# A nanobody against a Herbaspirillum DUF1488 protein

An isoleucine on one of the target's helices sat at the heart of this site, ringed by the binder's CDR loops, with a glutamate one turn further along. The target was a DUF1488 domain-containing protein from Herbaspirillum, and the binder a 122-residue nanobody. All structures and binding effects here were predicted by computation, not measured at the bench.

Target sequence: MNASYPCLTAEGLFFELSCGGESLLFRLSPEALTLLSQRCTYAMDAFNLYRAHEALIHLTARIVALENKSLPHILLDRCHFEADAAIHRAASQRLPTLPS

Starting nanobody: EVQLVESGGGVVQPGGSLRLSCAASGFSISSYNLYWYRQAAGIERELIASINTGGESLYVDSVKGRFTISRDNSENTMYLQMNSLRAEDTGLYYCAARDSSVPYSRRSAKYWGQGTLVTVSS

A model of the two together, with the target as the first chain:
Amino acid sequence: MNASYPCLTAEGLFFELSCGGESLLFRLSPEALTLLSQRCTYAMDAFNLYRAHEALIHLTARIVALENKSLPHILLDRCHFEADAAIHRAASQRLPTLPS
Amino acid sequence: EVQLVESGGGVVQPGGSLRLSCAASGFSISSYNLYWYRQAAGIERELIASINTGGESLYVDSVKGRFTISRDNSENTMYLQMNSLRAEDTGLYYCAARDSSVPYSRRSAKYWGQGTLVTVSS
Repeated sequence: MNASYPCLTAEGLFFELSCGGESLLFRLSPEALTLLSQRCTYAMDAFNLYRAHEALIHLTARIVALENKSLPHILLDRCHFEADAAIHRAASQRLPTLPS
Repeated sequence: EVQLVESGGGVVQPGGSLRLSCAASGFSISSYNLYWYRQAAGIERELIASINTGGESLYVDSVKGRFTISRDNSENTMYLQMNSLRAEDTGLYYCAARDSSVPYSRRSAKYWGQGTLVTVSS
């Protein structure tokens, strides 16, 4: 039987995308799902969370795939999405610098 | 000193256009992948478009066909042409640069701009 995607497992949510004419398999780690859930005003199951953030997830997936295709799947982990929090912290640290 | 500086933000009517610039100084963008992020009030900054060193561009669906990212390595500048603007496009727009030799991850963007404000209101 062919796998039906998106598919939730203990290791995360698997999904497929066509990238440059090639169908690639991706995995959203549980840690990435947890981080994305913190951006929501209410709790969602993994499938609804995936749909709610689909544009960001797919754009991120395509960027990662352009740089490094891996087998059997391409991992999208917390670090791929955590950059938003780091960006916010960096912007806060741009207060006027003291004279040295 | 290394900087990315956004400009071109402003107030525009729905359906209008703006062109944002992201000028780099202190480094060459030629070996960097470049990104535009958008932050609406009350939510986290979101990646909306990217362009790699080879000029290949990617967009979120909500801006496809309306926004065009481009780069001019000779002017050391990246651009975002925004057409058919909508109220939901309102936010702070940030540019970012990641060394193309560094895998996309939490440390991938080395340089960030301070943001330029775009307001779409009637």

Numbering runs sequentially along each chain and follows no antibody scheme. The isoleucine was target I63, contacted by binder Y35, S50, L58 and Y104. The glutamate, target E67, formed a salt bridge with binder R98 and a hydrogen bond with binder N33. Each step edited the nanobody, working from the best design so far.

## The ring around target I63

The first step was Y35I+S105I, and this variant's predicted engagement of the target waned. Y35 in CDR1 had rested against target I63, while S105 in CDR3 only grazed target C79 and H80. The variant had no reliable pose from which to read new contacts. A shorter side chain at 35 may have fallen short of I63, but either edit could have been responsible.

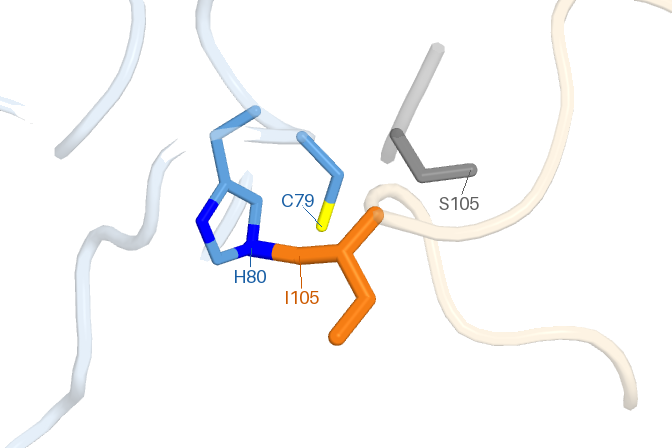
S105I beside target C79 and H80, with the old side chain gray, the new one orange and target residues blue. In every panel, a dashed line is a polar contact in that particular model; only those that persist from model to model count as bonds in the text.

With Y35K+L58Y, binding was expected to decrease relative to the best design so far. L58 in CDR2 had lain across target R62, I63 and L66, and the variant could not be placed with confidence. Both a lysine's charge beside I63 and a tyrosine's bulk against the helix were plausible costs.

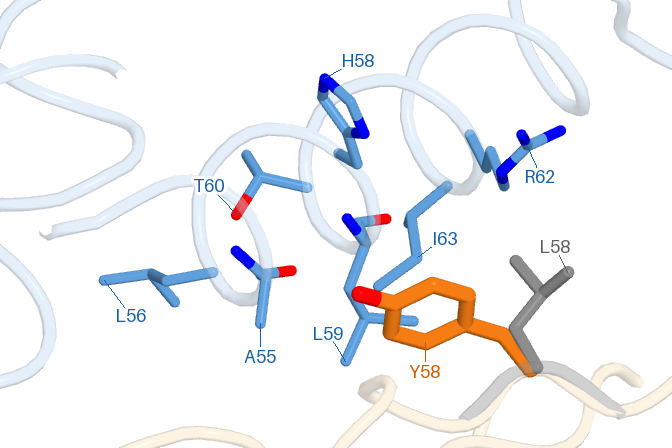
L58Y laid onto the earlier pose, near target L59, R62 and I63.

Next came L58F+R98F, which tended to worsen modelled binding. No dependable pose emerged, but phenylalanine could not have kept R98's salt bridge to target E67. That loss was my first suspect, although the ring at binder position 58 may also have fitted poorly.

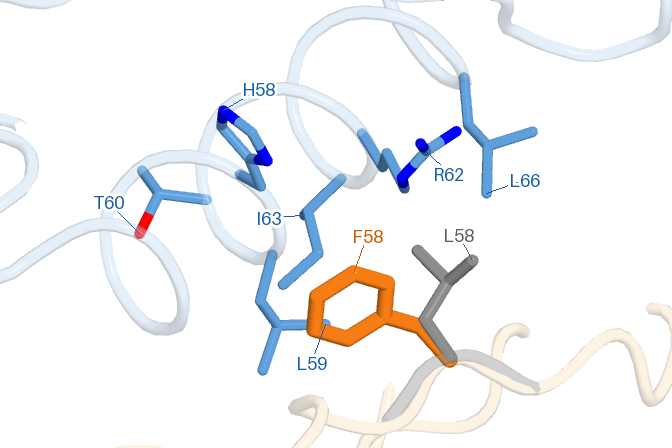
L58F laid onto the earlier pose, facing target R62, I63 and L66.

## CDR3 beside target C79 and H80

Introduced alone, Y104R produced a predicted loss in binding. The tyrosine had packed against target I63 and H80, with a backbone hydrogen bond to E67. The arginine variant's placement was uncertain, but a flexible, charged chain seemed a poor substitute for a ring lying on isoleucine.

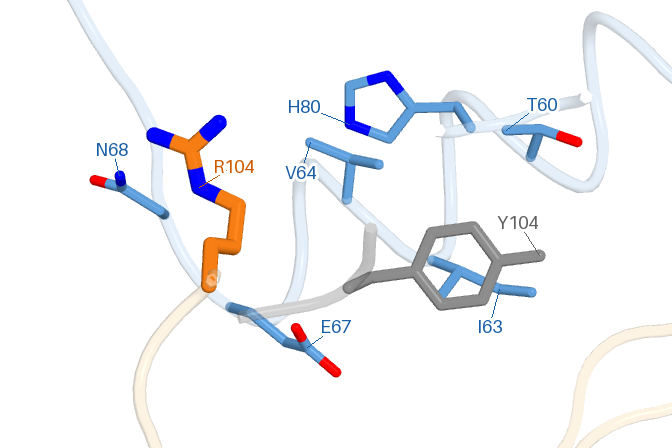
Y104R laid onto the earlier pose, among target I63, V64, E67 and H80.

If I had to sum up the prediction for S105F in a word, it'd be worse. Serine had only brushed target C79 and H80, so there was little contact to lose, yet phenylalanine left no trustworthy pose. The contacts did not explain this result.

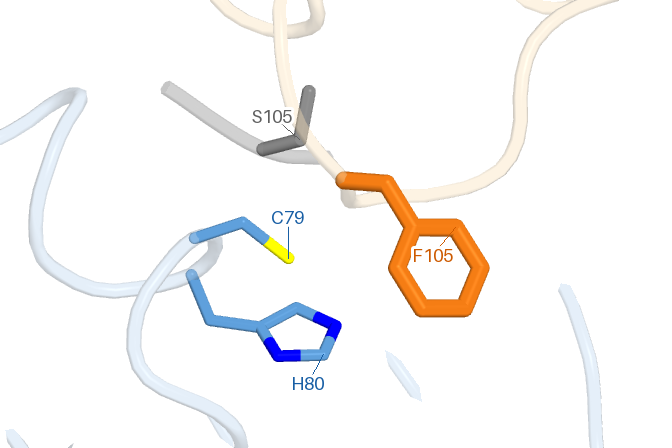
S105F next to target C79 and H80.

Computed binding by the R106K variant resembled that of the best design so far. Arginine had touched target C79 and shared a main-chain hydrogen bond with it. In a shifted pose, lysine kept that bond and leaned on target F81 and E82 instead, but brought its positive charge near target R39. New packing and repulsion may have offset each other. The edit was not kept.

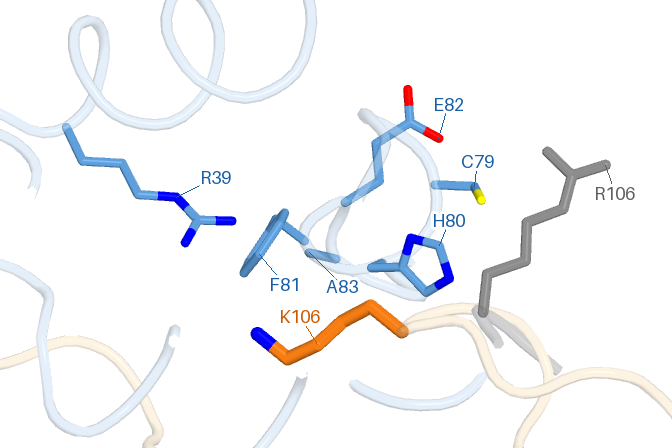
R106K with target R39, C79, F81 and E82.

For P103H+R106K, modelled engagement of the target waned. P103 had made only glancing contact with target E67, and the variant's contacts could not be assigned. Since R106K alone had been neutral, P103H was the likelier cause, perhaps because proline's rigidity helped shape CDR3.

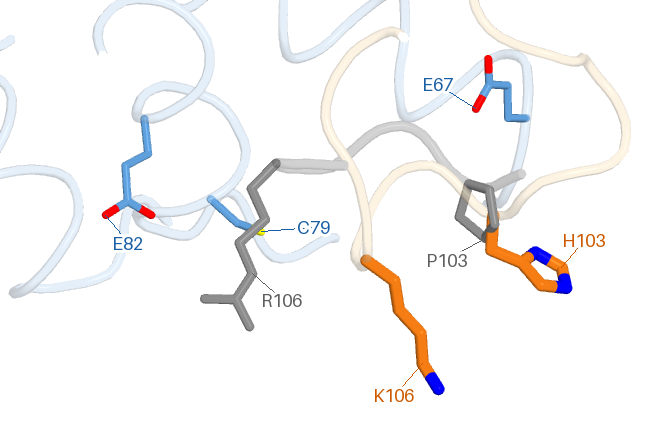
P103H+R106K laid onto the earlier pose, with target E67, C79 and E82.

## CDR2 and CDR3 on either side of the helix

With L58M+S105D, binding was expected to stay about level with the best design so far. Methionine retained leucine's contacts with target R62 and I63 and traded L66 for L59, while aspartate turned serine's light touch on target C79 into packing. As the pose moved, binder N33 and Y35 settled against target E67, and binder N52 hydrogen-bonded to the backbone of target L66. These additions brought no clear predicted benefit, and neither edit was carried forward.

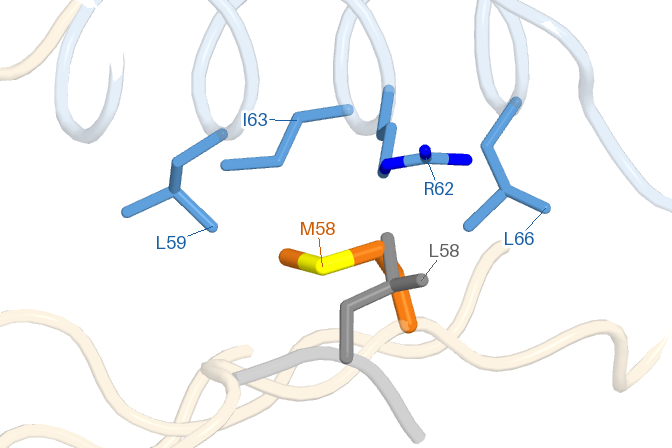
L58M against target L59, R62, I63 and L66.

The next step was S50R+S105G, which tended to worsen predicted binding. The small S50 in CDR2 had sat directly against target I63, where arginine was probably hard to accommodate. Glycine at 105 may also have loosened CDR3. Without a credible pose, both remained guesses.

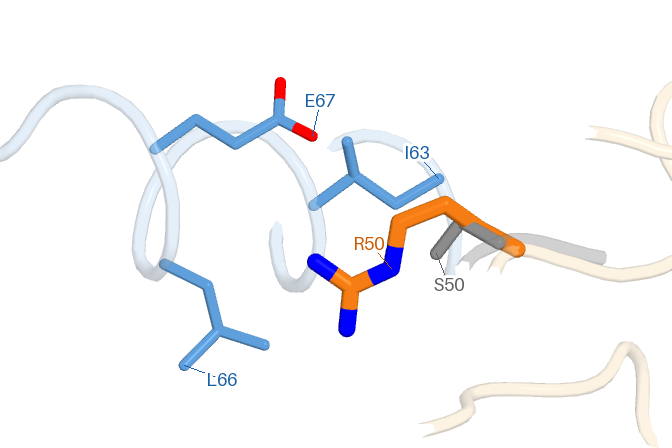
S50R near target I63, L66 and E67.

Placed in the best design so far, Y104L produced a loss in computed binding. The variant had no well-defined pose to compare with tyrosine's contacts on target I63 and H80. Taken with Y104R, it suggested that this position needed a ring's shape or reach, and that hydrophobicity alone was insufficient.

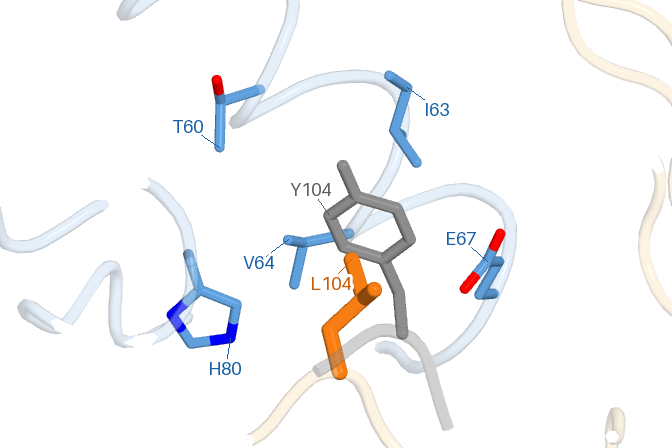
Y104L among target T60, I63, E67 and H80.

In a word, the prediction for S105Y+R106N was neutral. The pose shifted, and tyrosine lay against target C79 and H80, which serine had scarcely reached. Asparagine preserved arginine's main-chain bond to C79 and packed along target H80, F81 and E82. A positive charge at binder 106 thus looked dispensable, and bulk alone could hardly explain the earlier S105F result. The pair was not retained.

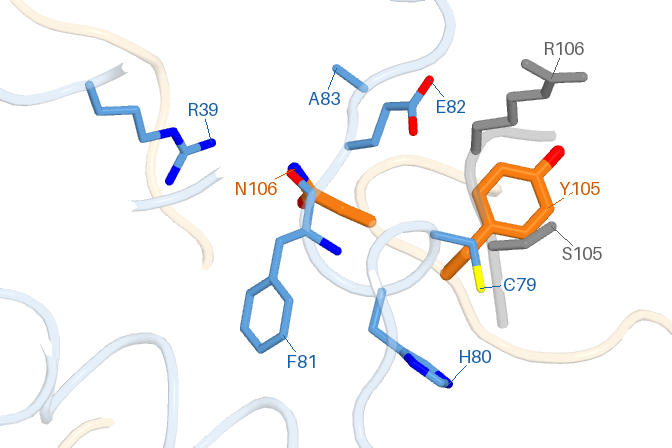
S105Y+R106N with target R39 and C79 through A83, the old binder laid onto the new pose.

Predicted binding by the L58D+R106P variant trailed that of the best design so far. No pose was secure, but each edit carried a chemical liability. Aspartate put a charge where leucine had covered target I63 and L66. Proline, which lacks an amide hydrogen and restricts the main chain, may have disrupted the backbone pairing with target C79.

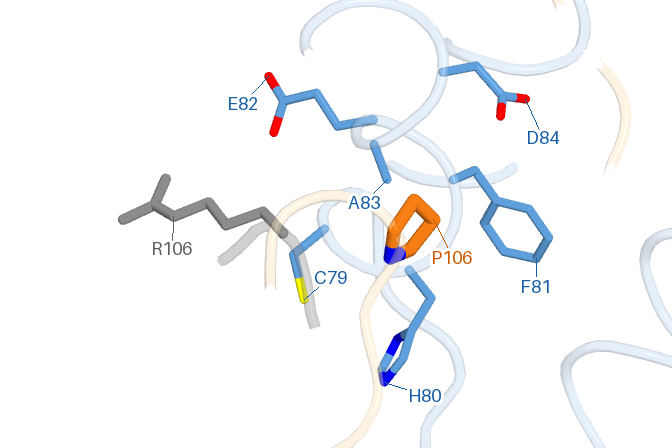
R106P laid onto the earlier pose, alongside target C79 through D84.

## CDR3 between target T60 and the segment after C79

With Y104A+R106I, computed engagement of the target weakened. Alanine removed the ring that had met target I63 and H80, and the outcome agreed with the earlier replacements at 104. The complex was too uncertain to show whether isoleucine kept the bond to target C79. The starting nanobody remained the best design so far.

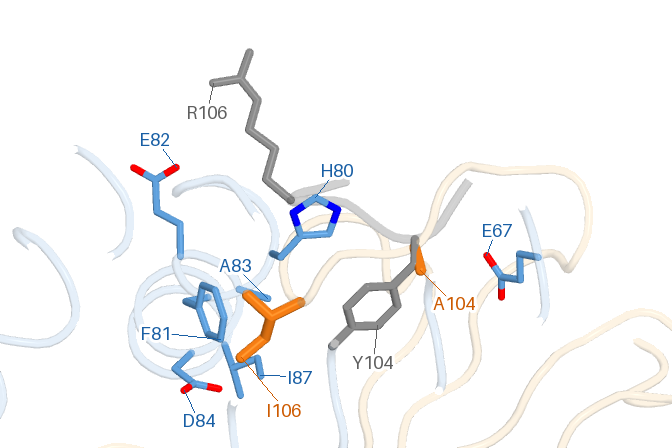
Y104A+R106I laid onto the earlier pose, near target E67, H80, F81 and E82.

Once Y104F+A109Y was introduced, binding was expected to increase greatly over the best design so far. Phenylalanine kept tyrosine's packing on target I63 and its backbone bond to E67, but gave up H80. Neither alanine nor tyrosine at 109 made lasting contact with the target. Elsewhere, binder R106 gained hydrogen bonds to target T60 and the backbone of H80, while binder V60 lost touch with target L59.

Dropping the hydroxyl may have suited the nonpolar surface around I63, and Y109 may have supported the loop from within. Neither edit was tried alone, so the credit could not be divided. Both were carried forward.

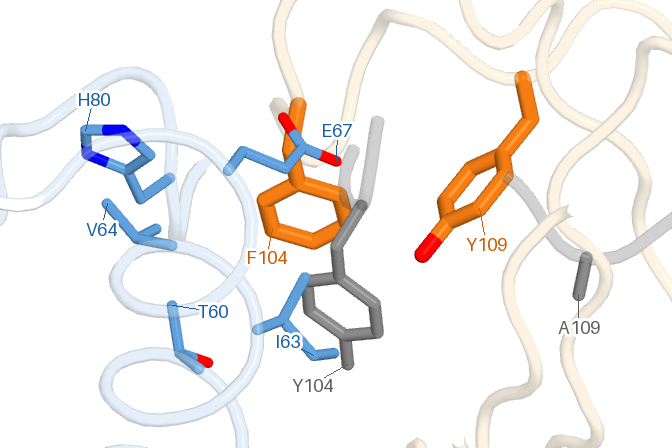
Y104F+A109Y with target T60, I63, V64, E67 and H80.

Then came E56L+R106Y, which worsened modelled binding sharply against this new best design. Leucine at 56 in CDR2 contacted target L66, as glutamate had. Tyrosine at 106 kept a hydrogen bond to target T60 and packed against target L56, T60 and A83. However, it lost arginine's bonds to the backbone of C79 and H80 and its packing along H80 to E82, and binder S105 came away from C79. Losing hold of that segment seemed the likely cost, though E56L could not be cleared.

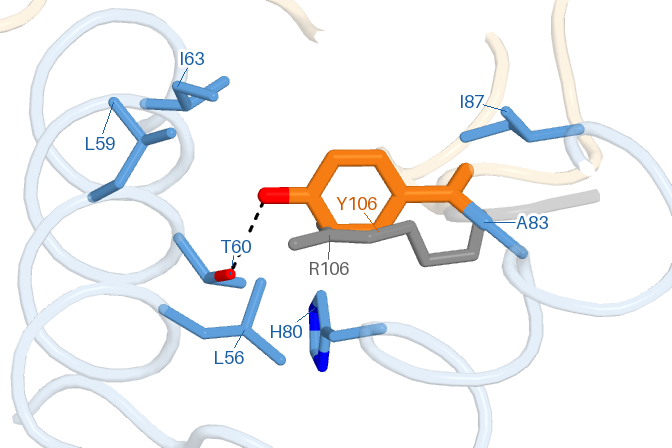
R106Y among target L56, T60, H80 and A83.

Predicted binding by the R106H variant surpassed that of the best design so far. Like tyrosine, histidine reached target L56 and A83 and preserved the hydrogen bond to T60. Here, though, the pose shifted, and arginine's main-chain bond to target C79 gave way to main-chain bonds with H80, E82 and D84. The smaller ring plausibly fitted beside T60 while letting the two backbones lie together.

In the framework, binder Y37 and E44 gained packing on target I87, and binder Q39 bonded to the backbone of target R89. Binder F104 lost its backbone bond to target E67, and binder S105 its contact with C79. The edit was kept.

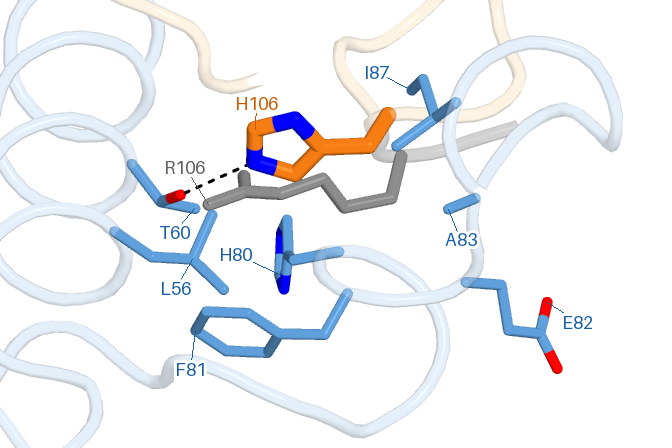
R106H with target L56, T60, H80, E82 and A83.

## The whole interface

The best design overall was Y104F+R106H+A109Y. It was predicted to bind far better than the starting nanobody, and its interface was modelled with confidence.

Final nanobody: EVQLVESGGGVVQPGGSLRLSCAASGFSISSYNLYWYRQAAGIERELIASINTGGESLYVDSVKGRFTISRDNSENTMYLQMNSLRAEDTGLYYCAARDSSVPFSHRSYKYWGQGTLVTVSS

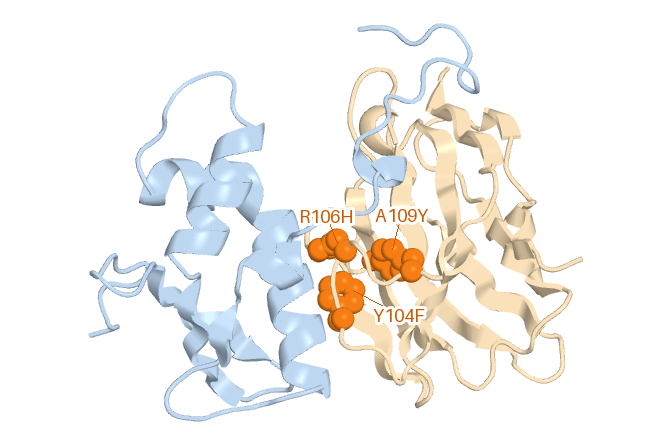
The final complex, with the target pale blue, the binder pale orange and the side chains changed by Y104F+R106H+A109Y as orange spheres.

On the target's helix, the predictions favored a largely nonpolar cover for L59, I63 and L66, supplied by binder L47, L58, V60 and F104, with a small S50 alongside and R98 paired with target E67. The framework extended the interface, as binder Y37, E44, R45 and W112 gathered around target I87, although no edit tested those positions.

In CDR3, they favored an aromatic ring at 104, with phenylalanine doing best in the company of Y109. At 106, they favored a compact polar ring that could hydrogen-bond to target T60 while the main chain of binder 106 and 107 paired with the target between H80 and D84.

The predictions argued against arginine or leucine at binder 104, phenylalanine at 105 and, probably, histidine in place of P103. Less certainly, because the edits came in pairs, they discouraged replacing Y35 or R98, or putting arginine at 50, an aromatic or aspartate at 58, or proline or tyrosine at 106.